# Interface changes in a minibinder against an archaeal exosome protein

The starting design was a 92-residue minibinder that laid its second and third helices against an exosome protein, or possibly one domain of it, from a Heimdallarchaeota archaeon. All structures and binding outcomes here are computational estimates, and none has been measured.

Target sequence: MIKLSKISFSTISYVTEDVNLVIESVKQCIPEQFRDSKFNLQKMQSQFGDKLVLISNEFKNKNAISIIEYLALKMSDKDKRFLGNKLKERLDMEDRIFHLRFNKFLPLSNQIALGEGSDVIKVEIKYQVFTSDQNTFENVRNCLVKEGIILE

Starting binder sequence: MTREERKERMKELYRQYREEMNALLDNPDADPEEMAEAFGKYIREMREVYEALKAEDSDDDPEVKELIKEYIELQQIYMEAILKFLEKKKKQ

This is the structural model for those sequences.
């Protein structure tokens, strides 16, 4: 049995960007009832000395499932099929994490779409197994299909 | 590309951002997805030019700082306008 146990979000707000808009974009990736949660903001410096803000949040257990269901309703079938075709590249079975990357600013206009490159909202979905021999590619794929986050 | 050429490219991107966003917001038939894509595109492009400028010369330049400040203010203005456009489309 595969259980989806955690979902985490992270992205960077650069000196050329309004940090509040970036935070708001991440908020649009989660259902409204969770948008008042406290986001972790970590100040960093670029290699040029400019201030960067790492924005992150995570949700566990039934809250994670609710968020995954929200994403499944928002994501296009085209993107879900793309994820299904790329599942081997996006699934870390050793650490038990499925990786997603969303366009950083499209959520501000009510769109959840896969992003390209490094300037994205990074999403990690962590799963658990009852026994280690249940950790097979096929079992994890079937779980993700059942949750509606990928299509075959 | 020289420092002055990169600063001129930042000014050109700022002008292009204003022109395209205003044209999209003034078009009642504009596709909201295209509007959001343009918004994100210019933010990414400005970041890339700024980073190239800083990679060649990391010294603080008051003119560049002012451009970034104005650019951030414009992001706030256009996001508010996009949200109003989307609200108006829902009522039609």
């Amino acid at each position: 049995m595969i259980k989806l146990s955690k979902i985490s979000f992270s992205t960077i707000s650069y000196v050329t960007e309004d940090v509040n808009l970036v935070i708001e974009s991440v908020k649009q990736c989660i259902p409204e009832q969770f948008r008042d949660s406290k986001f972790n903001l970590q100040k960093m410096q670029s290699q040029f000395g400019d201030k960067l803000v790492l924005i992150s949040n995570e949700f566990k257990n039934k809250n994670a499932i609710s968020i995954i269901e929200y994403l499944a309703l928002k994501m296009s079938d085209k993107d879900k099929r793309f994820l299904g075709n790329k599942l081997k590249e996006r699934l870390d079975m050793e650490d038990r994490i499925f990786h997603l990357r969303f366009n950083k600013f499209l959520p501000l206009s009510n769109q959840i779409a896969l992003g390209e490159g490094s300037d994205v909202i990074k999403v990690e979905i962590k799963y658990q197994v009852f026994t280690s021999d249940q950790n097979t590619f096929e079992n994890v794929r079937n779980c993700l299909v059942k949750e509606g986050i990928i299509l075959e | 590309m020289t420092r002055e050429e990169r600063k001129e490219r930042m000014k050109e991107l700022y002008r292009q951002y204003r022109e395209e966003m205003n044209a999209l917001l003034d078009n009642p038939d504009a596709d909201p997805e295209e509007m959001a894509e343009a918004f994100g595109k210019y933010i990414r492009e400005m970041r890339e030019v700024y980073e190239a400028l800083k990679a060649e010369d990391s010294d603080d330049d008051p003119e560049v700082k002012e451009l970034i400040k104005e650019y951030i203010e414009l992001q706030q203005i256009y996001m508010e306008a996009i949200l109003k456009f989307l609200e108006k489309k829902k009522k039609q």

Along helix 2, binder A36, F39 and I43 met target F105 and L106, R47 formed a salt bridge with target D119, and Y50 hydrogen-bonded to target D50. Binder E51, K54 and A55 gathered around target F48. On helix 3, binder I68, I72, Q75 and Q76 followed the target's T16–D18 loop, while M79 lay against target L21 and L108, and L86 against target S109.

## Trial 1

With E37->M and A55->M, the design came out behind the start in the prediction. Binder M37 rested on target L106, which the glutamate had only grazed, and M55 kept alanine's contact with target F48. These contacts did not explain the loss, and neither change was tested alone. The start remained the reference, meaning the best design so far.

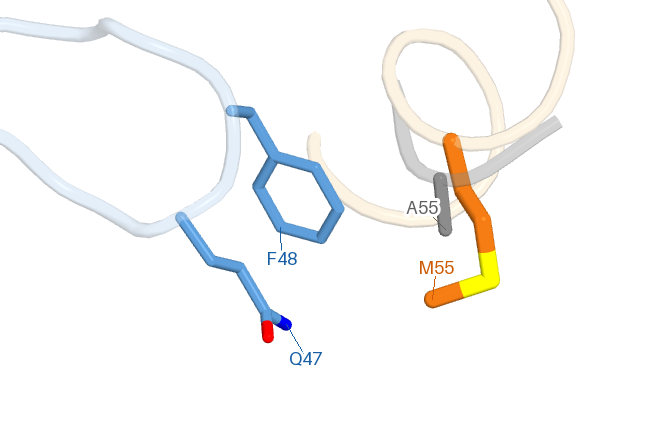
Binder A55->M beside target Q47 and F48, with the old side chain in gray, the new one in orange and target residues in blue. The close-ups each come from a single predicted structure, whose polar contacts are dashed; the text follows the consensus of the predictions, so the two can differ.

## Trial 2

A36->G raised computed binding and was carried into the new reference. Binder A36 had pressed against target L106, whereas glycine only brushed L106 and S109. Removing the methyl group may have let helix 2 settle more comfortably against a surface with little room for a side chain.

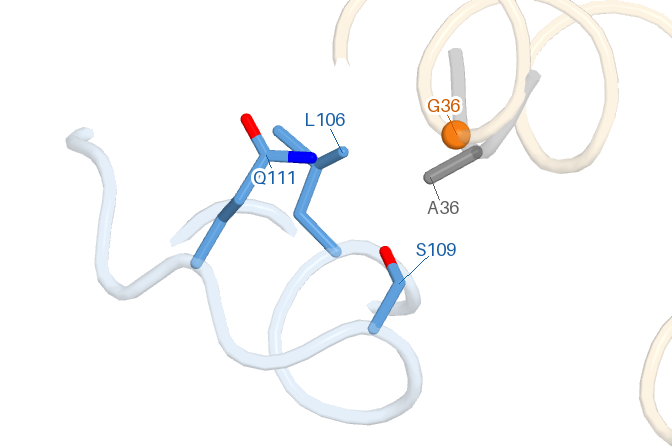
Binder A36->G with target L106, S109 and Q111.

## Trial 3

E51->Q left computed binding about level and was not kept. In the reference, binder E51 lightly touched target Y14 and F48, and glutamine retained only the faint contact with Y14. The charge at this peripheral position appeared to matter little.

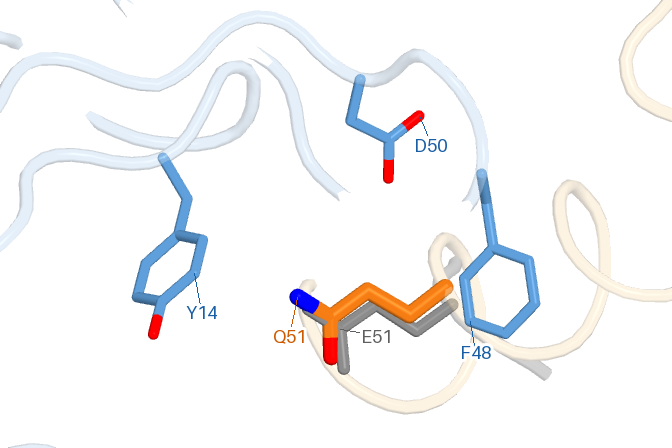
Binder E51->Q near target Y14, F48 and D50.

## Trial 4

The pair Y71->F and M79->A came out ahead in the prediction, and both joined G36 in the reference. Binder residue 71 skimmed target T16 with or without its hydroxyl. Shortening residue 79 preserved its contact with target L21 but gave up L108, which binder F39 now reached, and binder I82 gained contact with target S109. The methionine may have been holding its neighbours away from the target, although the contributions of the two changes were not separated.

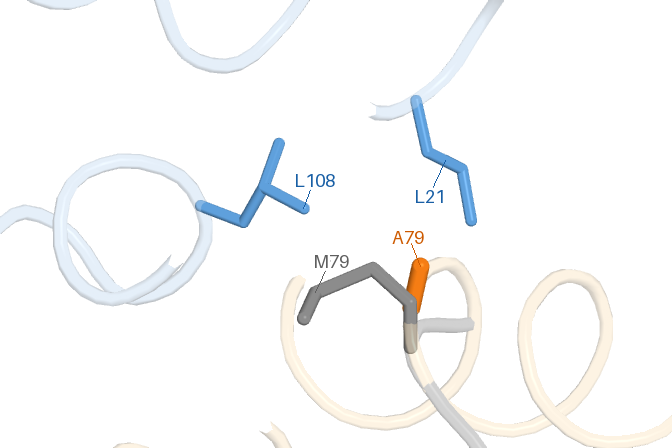
Binder M79->A with target L21 and L108.

## Trial 5

After I43->V, the prediction was essentially unchanged, and the reference kept isoleucine. Both side chains sat against target E17 and F105, suggesting that the smaller branched residue was enough to cover this patch.

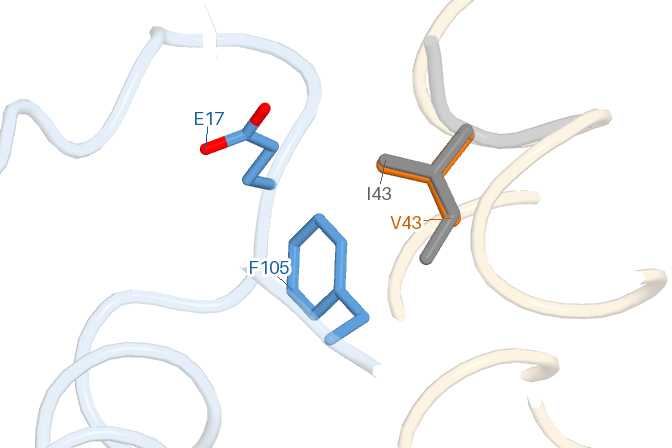
Binder I43->V beside target E17 and F105.

## Trial 6

Combining I72->K with L86->V sent computed binding down, and both were discarded. Binder K72 retained isoleucine's contacts with target T16 and E17, lost D18, and added a hydrogen bond to the backbone of target V15. Binder V86 touched target N110 as well as the S109 that leucine had covered. The new contacts brought no net benefit, and this trial alone could not assign the loss to either change.

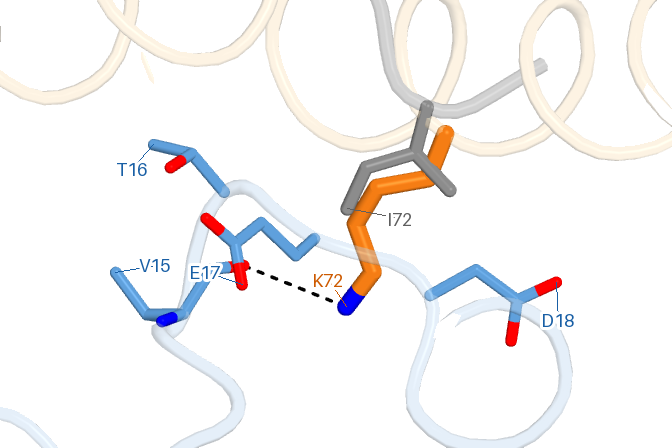
Binder I72->K with target V15, T16, E17 and D18.

## Trial 7

P62->E and L83->K together finished about even with the reference and were not adopted. Neither binder position made lasting contact with the target before or after. A backbone hydrogen bond appeared elsewhere, between binder P32 and target Q111, without a clear effect on predicted binding.

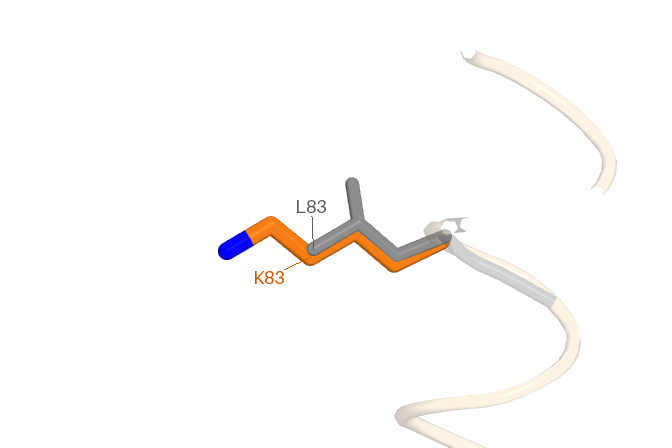
Binder L83->K, with no target residue near enough to be drawn.

## Trial 8

When E51->Q was paired with I72->K, computed binding held steady and the reference stood. Binder Q51 again kept only a light touch on target Y14, K72 again traded target D18 for a hydrogen bond to the V15 backbone, and binder K54 gained contact with target D50. Because the lysine was tolerated here, L86->V became the likelier cause of the decline in trial 6.

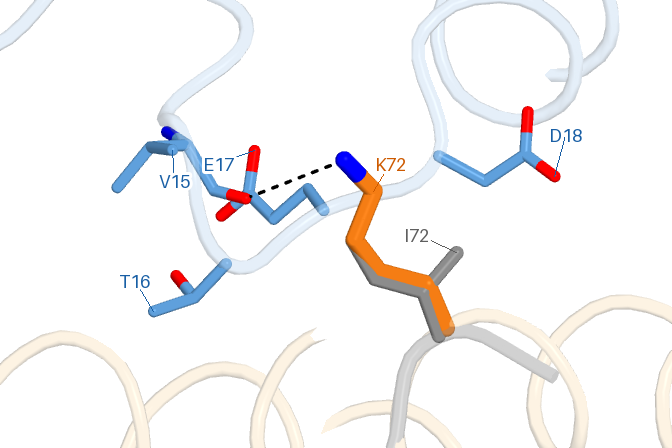
Binder I72->K against the target loop from V15 to D18.

## Trial 9

F39->Y with I43->M fell behind in the prediction and was set aside. Like phenylalanine, binder Y39 contacted target F105 and L108, while M43 kept F105 but lost isoleucine's contact with E17. Binder R47 lost its packing against target D119 and gained a hydrogen bond to S118, and binder Q75 picked up target E17. A hydroxyl in a nonpolar patch or the loss of a branched side chain could each have been costly.

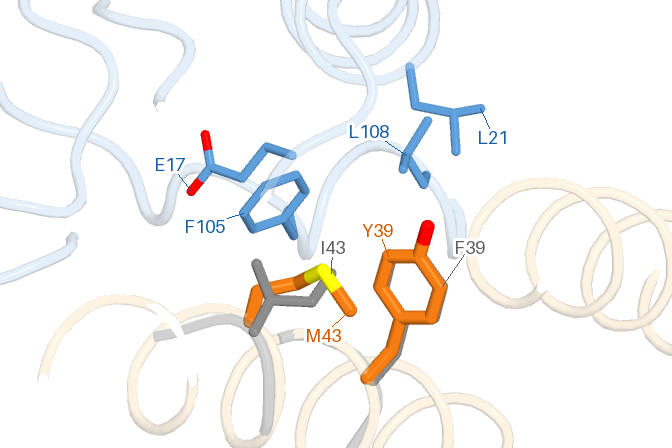
Binder F39->Y and I43->M among target E17, L21, F105 and L108.

## Trial 10

Y50->F made no appreciable difference to computed binding, so tyrosine stayed. The binder's ring still lay against target V15, T16 and D50, but its hydrogen bond to D50 was gone, and binder P32 gained a backbone hydrogen bond to target Q111. The hydroxyl seemed dispensable as long as the ring remained.

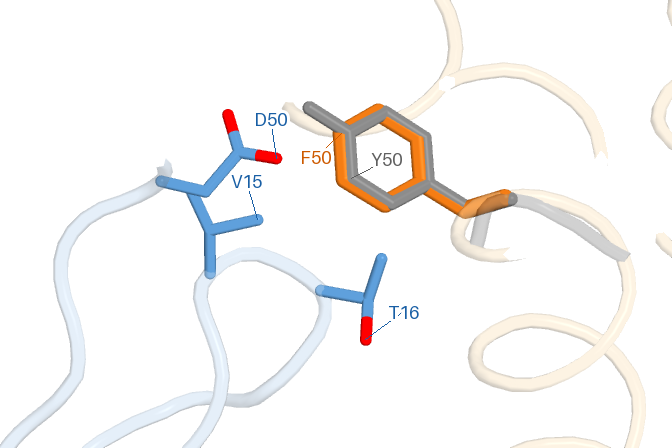
Binder Y50->F with target V15, T16 and D50.

## Trial 11

With A55->V and L86->S, computed binding went down, and neither was retained. Binder residue 55 still met target F48, residue 86 still met target S109, and F39 added target L21. Both trials that shortened L86 had now lost ground, as had both that enlarged A55. Leucine may cover the target better, or larger residues may crowd F48, but neither position was changed alone.

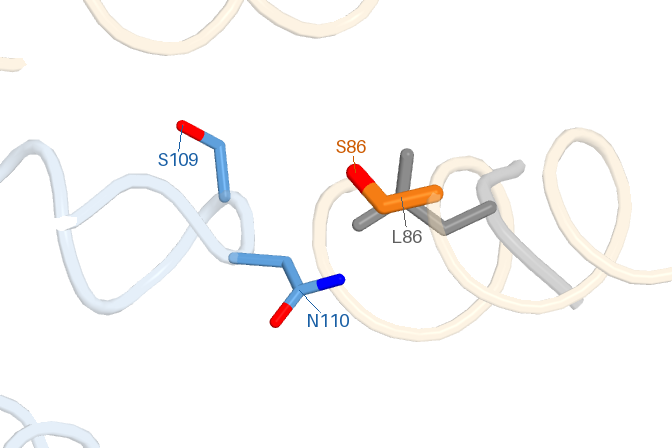
Binder L86->S near target S109 and N110.

## Trial 12

G36->D and A79->V put the design far behind in the prediction, leaving the reference in place. Where glycine had only skimmed the surface, binder D36 pressed on target L106 and S109 and hydrogen-bonded to the L106 backbone. Binder V79 kept target L21, and Q75 gained target E17. However, both contacts acquired in trial 4 disappeared: binder F39 with target L108, and binder I82 with target S109. Added bulk at one or both positions probably pushed the helices away, and a charge beside a leucine may have added to the cost.

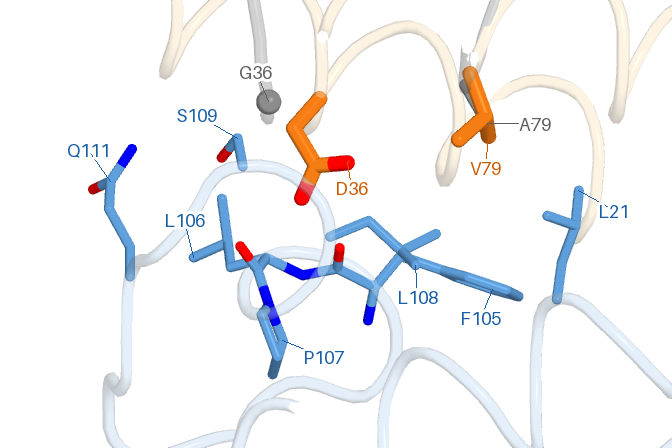
Binder G36->D and A79->V with target L21, F105 through S109, and Q111.

## Trial 13

I68->A lowered computed binding and was dropped. Binder I68 had rested against target T16, which alanine scarcely reached, and a new contact between binder K54 and target D50 did not compensate. This position appeared to need a larger nonpolar side chain to span the distance to the loop.

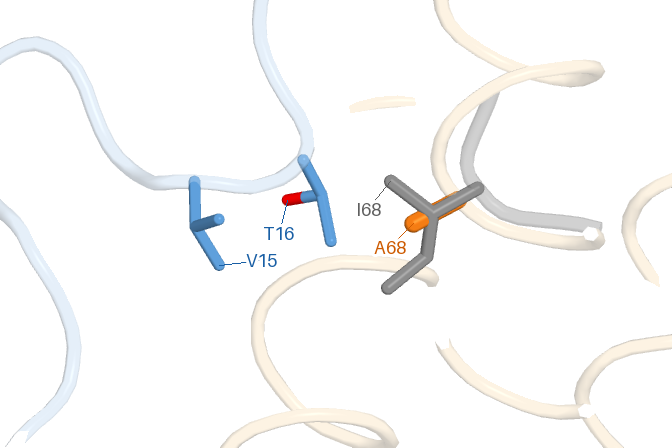
Binder I68->A beside target V15 and T16.

## Trial 14

R44->G produced a near tie in the prediction and was not carried forward. Binder R44 had made only glancing contact with target D119, and glycine made no steady contact. This arginine apparently added little, perhaps because binder R47 already supplied the salt bridge.

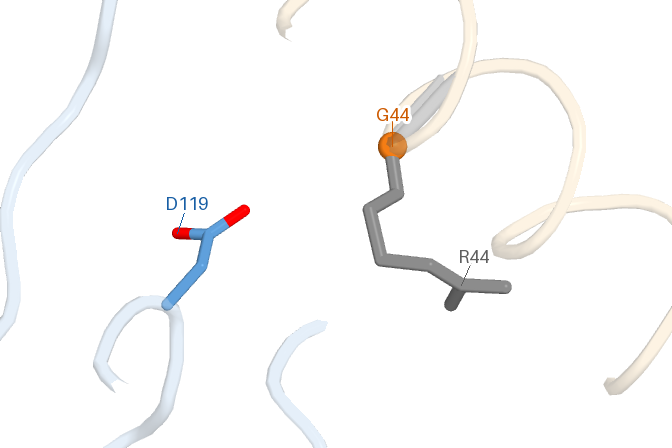
Binder R44->G near target D119.

## Trial 15

Following Q76->S, computed binding stayed about the same, and the reference kept glutamine. Binder Q76 had lain against target D18 and hydrogen-bonded to it, whereas serine just grazed D18 and L21. Either that bond contributed little, or a new contact between binder Q75 and target E17 offset its loss.

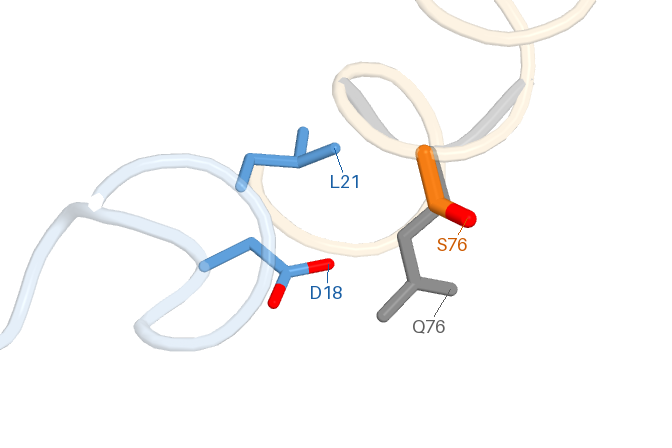
Binder Q76->S with target D18 and L21.

## The final design and what the predictions favor

The best design was the one from trial 4, carrying A36->G, Y71->F and M79->A. It came out far ahead of the start in the prediction, and its interface was modelled with confidence.

Final binder sequence: MTREERKERMKELYRQYREEMNALLDNPDADPEEMGEAFGKYIREMREVYEALKAEDSDDDPEVKELIKEFIELQQIYAEAILKFLEKKKKQ

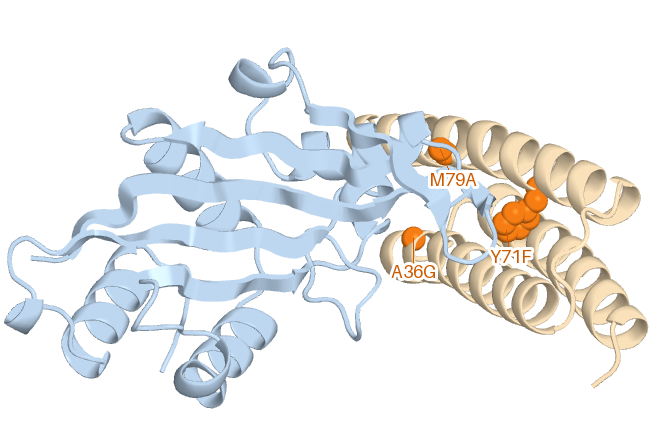
The final complex, with the target in pale blue, the binder in pale orange and the side chains that differ from the start as orange spheres.

Facing target L21 and the F105–S109 stretch, the predictions favor very small binder residues, G36 and A79, among larger nonpolar ones: F39, isoleucine or valine at 43, I82 and probably L86. Along the target's V15–D18 loop, they favor the reach of binder I68 and accept either tyrosine or phenylalanine at 50. The final interface also retained the hydrogen bonds from binder Q75 to that loop's backbone and the salt bridge from binder R47 to target D119, though neither position was varied. Binder positions 44, 51, 62, 72, 76 and 83 tolerated the replacements tried.

The predictions weigh most heavily against placing aspartate at 36 together with valine at 79, and they also disfavor trimming I68. Paired changes suggest, with less certainty, avoiding a larger residue at 55, a shorter one at 86, and Y39 combined with M43. Extra hydrogen bonds did not by themselves raise computed binding, which seemed to depend more on how closely the two helices could fit the target.